Interviewer: A phenylalanine sits on a helix at this site on a protein-tyrosine-phosphatase from Eubacteriales. The target sequence is: MINVAFVCMGNICRSPMAELIFKKMVKERGLELSFRITSFATHDCEEGNPIYPPAKKTLSEHGIIGGHTAKQISLADVKNNDYILVMDSSNLFDLLRLTGGEYGAKILKLCSFTSHPRDVADPWYTRDFEKAYRDIYDGCECFLDYLLKEKKEAFTDDKYH

The starting minibinder, 75 residues long, is: SLEERLRNVKNYEELKAFMEEFAERYAGKASKEEVRKLMEIFGDTVTYNVLKEPISQEQFQQVIEMYSFLESLLQ

In silico complex, binder last:
Amino acid sequence: MINVAFVCMGNICRSPMAELIFKKMVKERGLELSFRITSFATHDCEEGNPIYPPAKKTLSEHGIIGGHTAKQISLADVKNNDYILVMDSSNLFDLLRLTGGEYGAKILKLCSFTSHPRDVADPWYTRDFEKAYRDIYDGCECFLDYLLKEKKEAFTDDKYH
Amino acid sequence: SLEERLRNVKNYEELKAFMEEFAERYAGKASKEEVRKLMEIFGDTVTYNVLKEPISQEQFQQVIEMYSFLESLLQ
Repeated sequence: MINVAFVCMGNICRSPMAELIFKKMVKERGLELSFRITSFATHDCEEGNPIYPPAKKTLSEHGIIGGHTAKQISLADVKNNDYILVMDSSNLFDLLRLTGGEYGAKILKLCSFTSHPRDVADPWYTRDFEKAYRDIYDGCECFLDYLLKEKKEAFTDDKYH
Repeated sequence: SLEERLRNVKNYEELKAFMEEFAERYAGKASKEEVRKLMEIFGDTVTYNVLKEPISQEQFQQVIEMYSFLESLLQ
């Protein structure tokens, strides 16, 4: 079981998009029982709110449907996940402040797994939800490929049967 | 460019030197777009270069304050 949490500032755009995209990817590969996938916010400003409608629309245009309720990340959530995947450097530093640097090795920018490390720009400000989708998809795909290569033993037991 | 120089920072001491020069010579005239890009690169450089070796808690706090300084330029 690999525990993955996606994180952005409000947990209504980028991180729930990443959660739902990655859930679909692992399901398509027959690996859904190998993962626990969640998402959180660095701040409580959107606590309790659903996916932002333009983000939800973009997901549905790509065949992805799902619900979500925004929740601020706790230290327990950081401890209980194997990977904490943030969208941008601001999210990264919010979590470094929260943890005092203790769990820094598991806190990584999502698109650091791609050939072109970069932030996933906040579509709240760019107004470009399709670009956010594409960057998140790229990051999620590269992250899954990394896990399949580097954590091969974690998946071998699922195929034992 | 400033972006290339920040990407090539290898450790805490080089990060400190870069940030001191940036604050003195460039921060007052950098556009918000330039600052946002430097913040992006700062996160990468800290994760993959600066924190590769252990740093003191005092140095860690200084890295946090350097990022907070960049954030302040967007206000």

How do they meet?

Designer: The binder's third and fourth helices gather around that phenylalanine, target F93, while binder D44 and E71 form salt bridges with target K109 and R97, respectively. Every structure and outcome here is a computed view of the interface, not a laboratory measurement.

Interviewer: Each design mutates the parent sequence, the best binder so far. What does E3P do?

Designer: E3P ranks higher and joins the parent sequence. Neither residue at this first-helix position keeps contact with the target. Binder D44 gains a hydrogen bond to target S112, but nothing local explains the improvement.

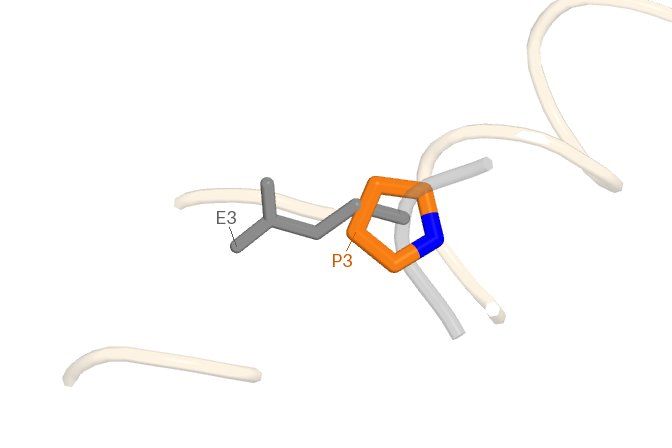
E3P, old side chain gray and new orange, with no target residue (blue in close-ups) near enough to draw. Dashes in these pictures mark polar contacts in a single prediction; only those that persist from model to model count as bonds in the text.

Interviewer: And F42W+Y67T?

Designer: F42W+Y67T scores far below the parent sequence. Both new residues still touch target F93, but threonine loses tyrosine's contacts with target S89 and S90. Either mutation could be responsible.

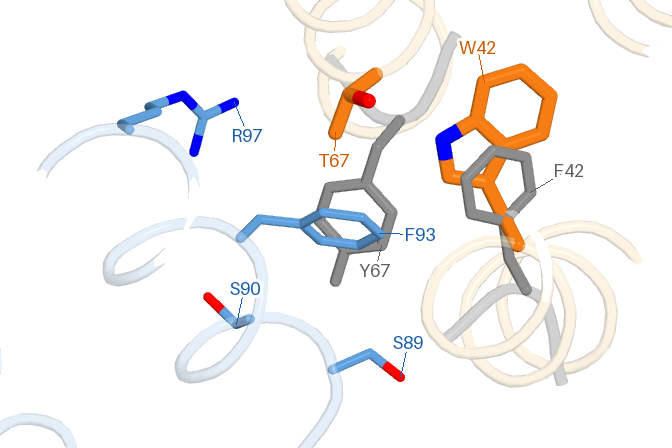
F42W+Y67T with target S89, S90, F93 and R97.

Interviewer: What about E40K?

Designer: With E40K, computed binding goes down sharply. The glutamate lies against target R118 and hydrogen-bonds to the backbone of target D119, whereas the mutant has no reliable placement. Repulsion from target K109 and R118 may contribute.

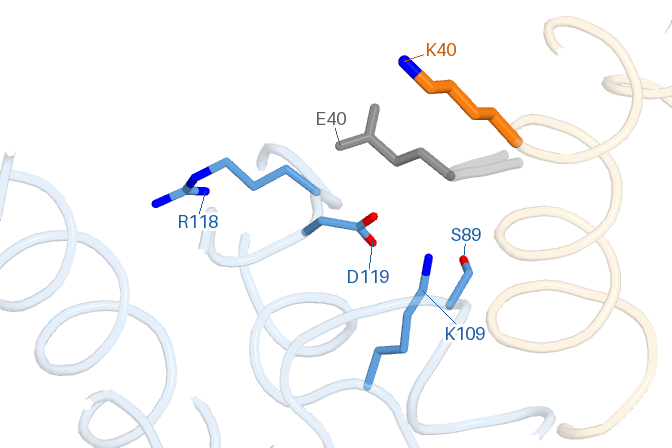
E40K with target S89, K109, R118 and D119.

Interviewer: How does D44N fare?

Designer: D44N ranks lower. The salt bridge to target K109 becomes a hydrogen bond, and the bond to target S112 disappears. Asparagine is about the same size as aspartate, so the charge probably matters.

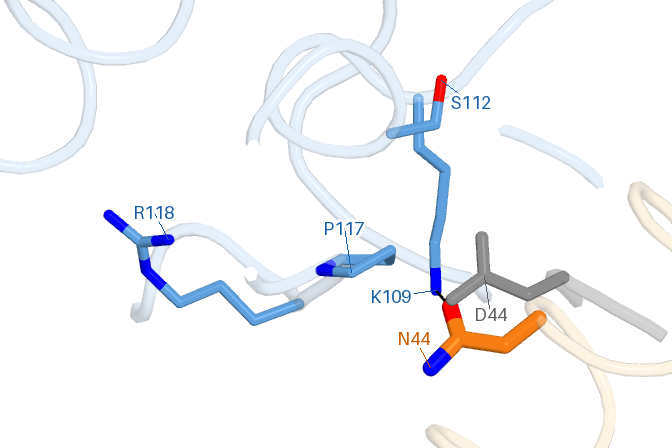
D44N with target K109, S112, P117 and R118.

Interviewer: And F60Y?

Designer: F60Y scores below the parent sequence. The ring still rests on target L96, G100 and G101, adding hydrogen bonds to the backbone there, while binder D44 loses target S112. The new bonds may not repay the cost of stripping water from a hydroxyl.

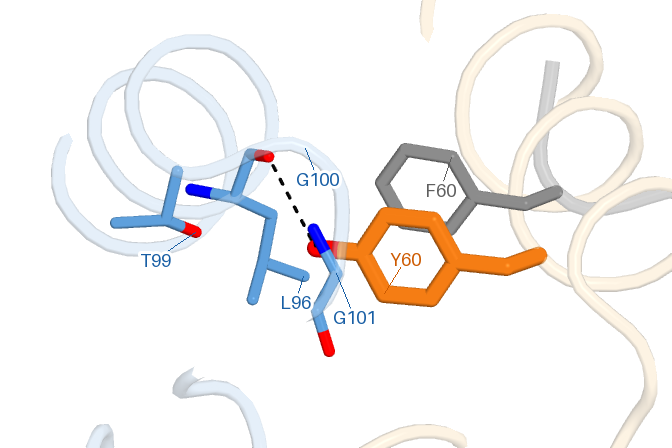
F60Y with target L96, T99, G100 and G101.

Interviewer: What happens with Y67I?

Designer: Y67I ranks far lower. Isoleucine keeps target F93 but gives up target S89 and S90, including the hydrogen bond to the latter's backbone. Hydrophobicity alone apparently cannot replace tyrosine's reach.

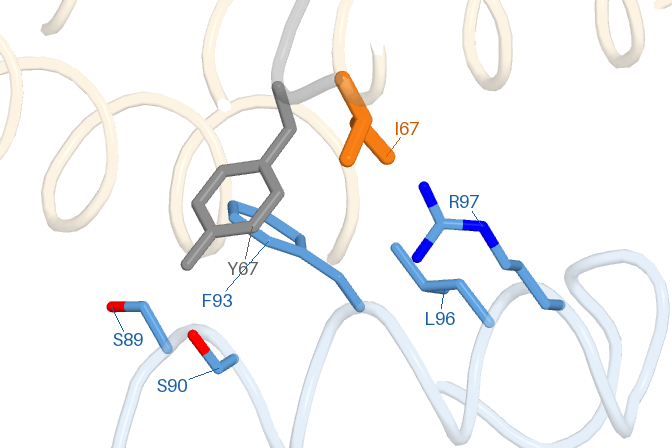
Y67I with target S89, S90 and F93.

Interviewer: And F60Y+V63F together?

Designer: Computed binding goes down steeply for F60Y+V63F. Tyrosine loses target G100, and the new phenylalanine only grazes target F93, where valine sat snugly. Binder V46 and I64 also lose that ring, so the enlarged residues may fit poorly together.

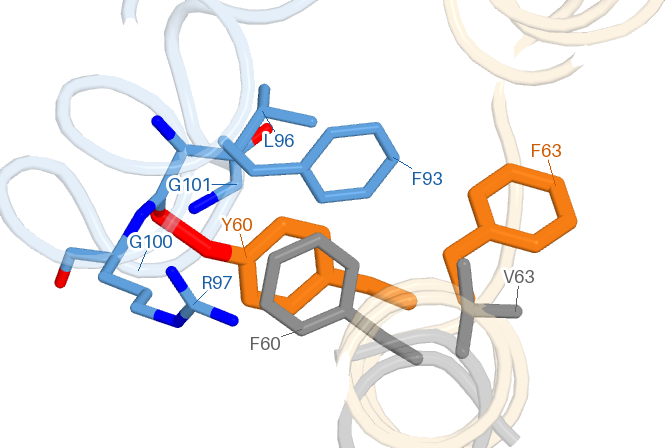
F60Y+V63F with target F93, L96, G100 and G101.

Interviewer: What does S68M do?

Designer: S68M scores far below the parent sequence. Serine hydrogen-bonds to target R97, which methionine hardly reaches, and neighboring packing loosens. A small polar side chain seems better suited beside this arginine.

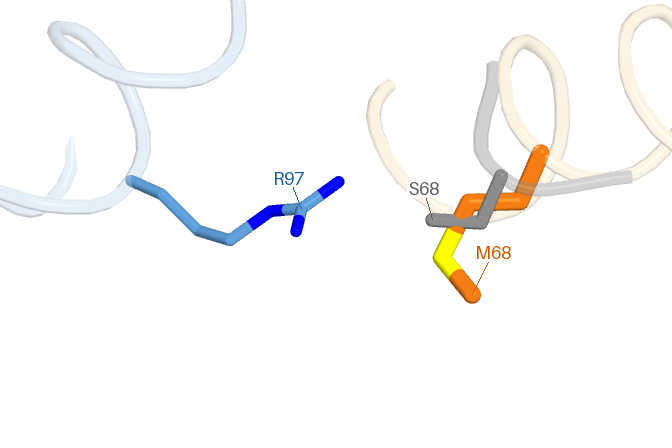
S68M with target R97.

Interviewer: How about Y67E?

Designer: Y67E ranks much lower. No dependable binding arrangement emerges, so there are no new contacts to interpret. A charged carboxylate is plausibly a poor substitute for a ring lying against target F93.

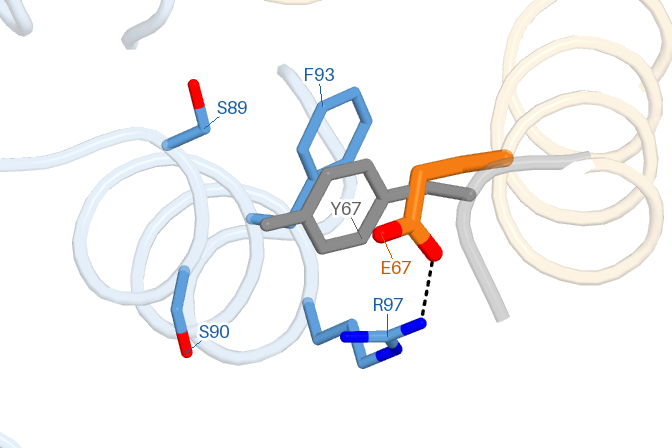
Y67E with target S89, S90, F93 and R97.

Interviewer: And Y67Q?

Designer: For Y67Q, computed binding goes down a long way. Glutamine touches target F93 and hydrogen-bonds to target R97, but loses target S89 and S90. As with isoleucine and threonine, the missing feature may be a ring broad enough to span this patch.

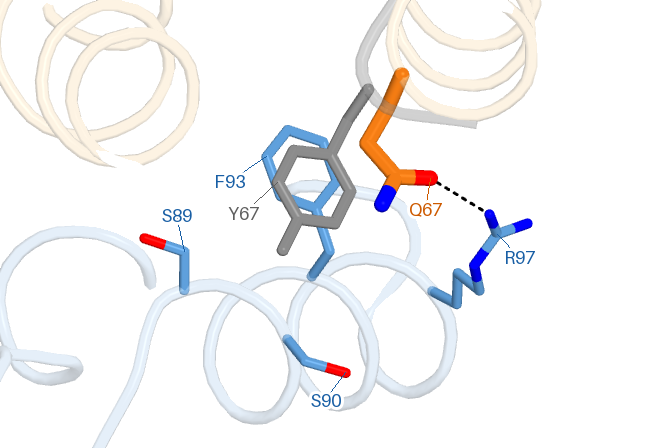
Y67Q with target S89, S90, F93 and R97.

Interviewer: What comes of D44Y?

Designer: D44Y ranks far lower. Aspartate's links to target K109 and S112 vanish, and tyrosine finds no lasting contact in exchange. That fits a preference for an acid here.

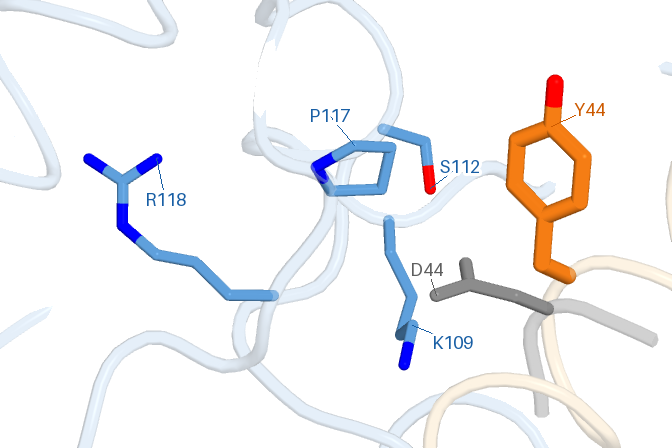
D44Y with target K109, S112, P117 and R118.

Interviewer: And E40N?

Designer: E40N scores far below the parent sequence. Asparagine hydrogen-bonds to target K109 but loses target S89, R118 and D119. Glutamate's length and charge seem to outweigh any repulsion from the acidic D119.

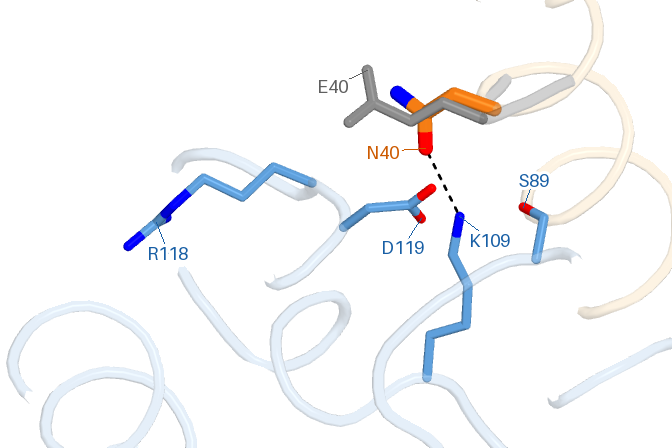
E40N with target S89, K109, R118 and D119.

Interviewer: What about F42M+D44W?

Designer: Computed binding goes down with F42M+D44W. Methionine keeps contact with target F93. Tryptophan spreads over target K109, S112, P117 and R118 and hydrogen-bonds to D119, but the salt bridge is gone. That packing may partly compensate, though the mutations' effects cannot be separated.

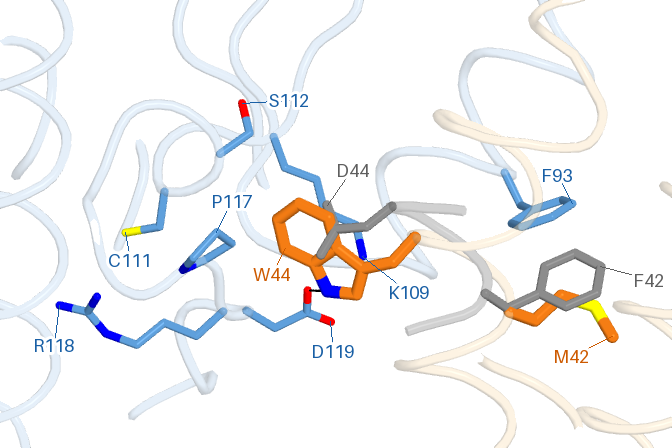
F42M+D44W with target F93, K109, S112, P117, R118 and D119.

Interviewer: How does V50T+V63F fare?

Designer: V50T+V63F ranks higher, and both mutations enter the parent sequence. Binder V50 has no stable contact, whereas threonine settles against target A105 and L108. Binder F63 takes over valine's contact with target F93, and binder R7 and D44 gain hydrogen bonds to the backbone of target P117 and R118, respectively. Some packing elsewhere is lost. The new contacts may outweigh that, but neither mutation can take the credit alone.

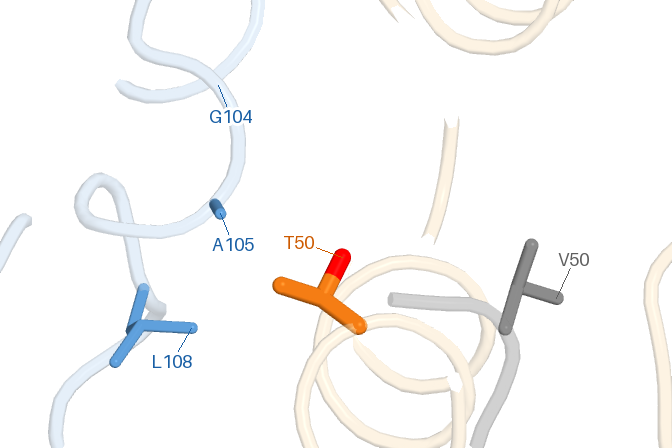
V50T with target G104, A105 and L108, the old binder laid onto the new pose.

Interviewer: From there, what does F63M do?

Designer: F63M scores below the new parent sequence. Methionine still meets target F93, but the binder shifts, and its R7 and D44 lose their hydrogen bonds to target P117, S112 and R118. The rigid ring may help hold the orientation that supports them.

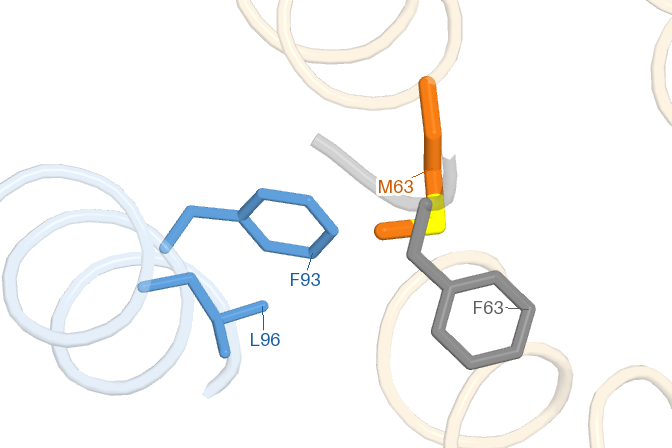
F63M with target F93 and L96.

Interviewer: And E40D+D44L?

Designer: E40D+D44L ranks far lower, and the binder cannot be placed with confidence. Aspartate may fall short of the target D119 backbone, and leucine cannot form a salt bridge with target K109, but their shares in the loss are unknown.

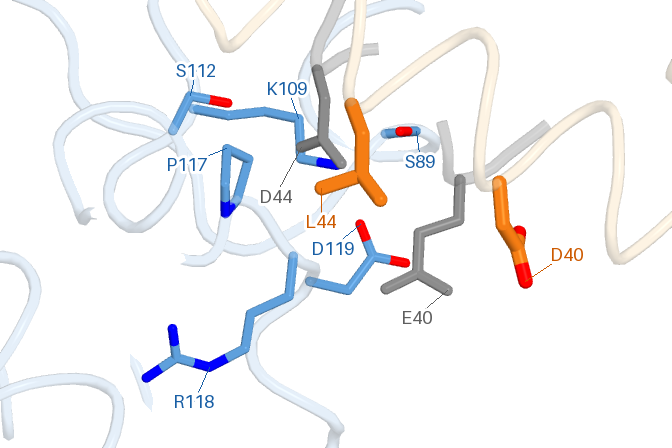
E40D+D44L laid onto the earlier design's pose, with target S89, K109, S112, R118 and D119.

Interviewer: What about E40F+Q61W?

Designer: With E40F+Q61W, computed binding goes down greatly. Phenylalanine leans on target R118 and D119 without glutamate's hydrogen bonds. Tryptophan touches target G100 without glutamine's bond to its backbone. Both trade polar bonds for bulk, and either could account for the drop.

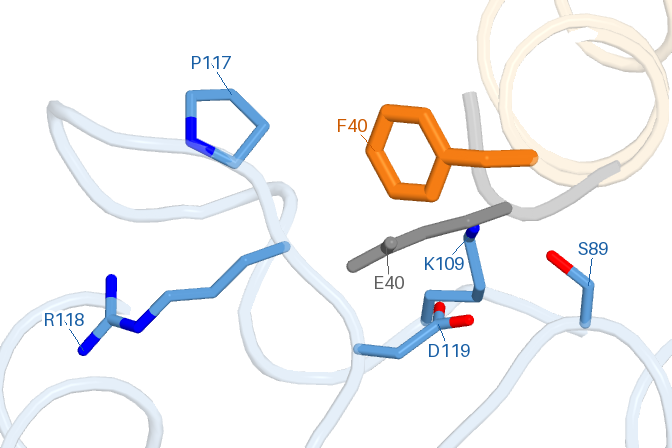
E40F with target S89, K109, P117, R118 and D119.

Interviewer: Which design is best overall?

Designer: E3P+V50T+V63F, which ranks far higher than the start and has a confidently predicted interface. Its sequence is: SLPERLRNVKNYEELKAFMEEFAERYAGKASKEEVRKLMEIFGDTVTYNTLKEPISQEQFQQFIEMYSFLESLLQ

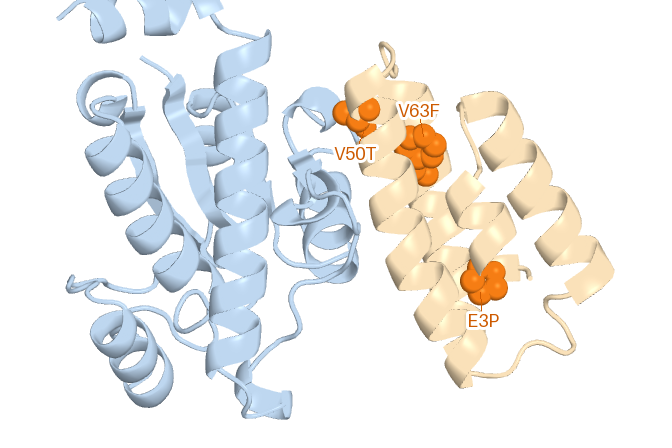
The whole final complex, target pale blue and binder pale orange, with the side chains changed by E3P+V50T+V63F as orange spheres.

Interviewer: So what does this target want from a binder?

Designer: The predictions favor aromatic packing flanked by specific polar contacts. Binder F42, F63 and Y67 surround target F93, with the tyrosine also reaching target S89, while binder F60 offers a nonpolar ring to target L96 and G101. On one flank, the acids at binder E40 and D44 engage target K109 and the loop backbone from P117 to D119. On the other, the binder's small polar S68 and acidic E71 meet target R97, though E71 is never varied.

Binder T50, against target A105 and L108, is favored in combination with F63, and proline is favored at position 3 despite making no steady contact. The predictions argue against removing the ring at binder position 67, neutralizing or reversing the charge at 40, dropping the acid at 44, adding a hydroxyl at 60, or putting a long nonpolar side chain at 68.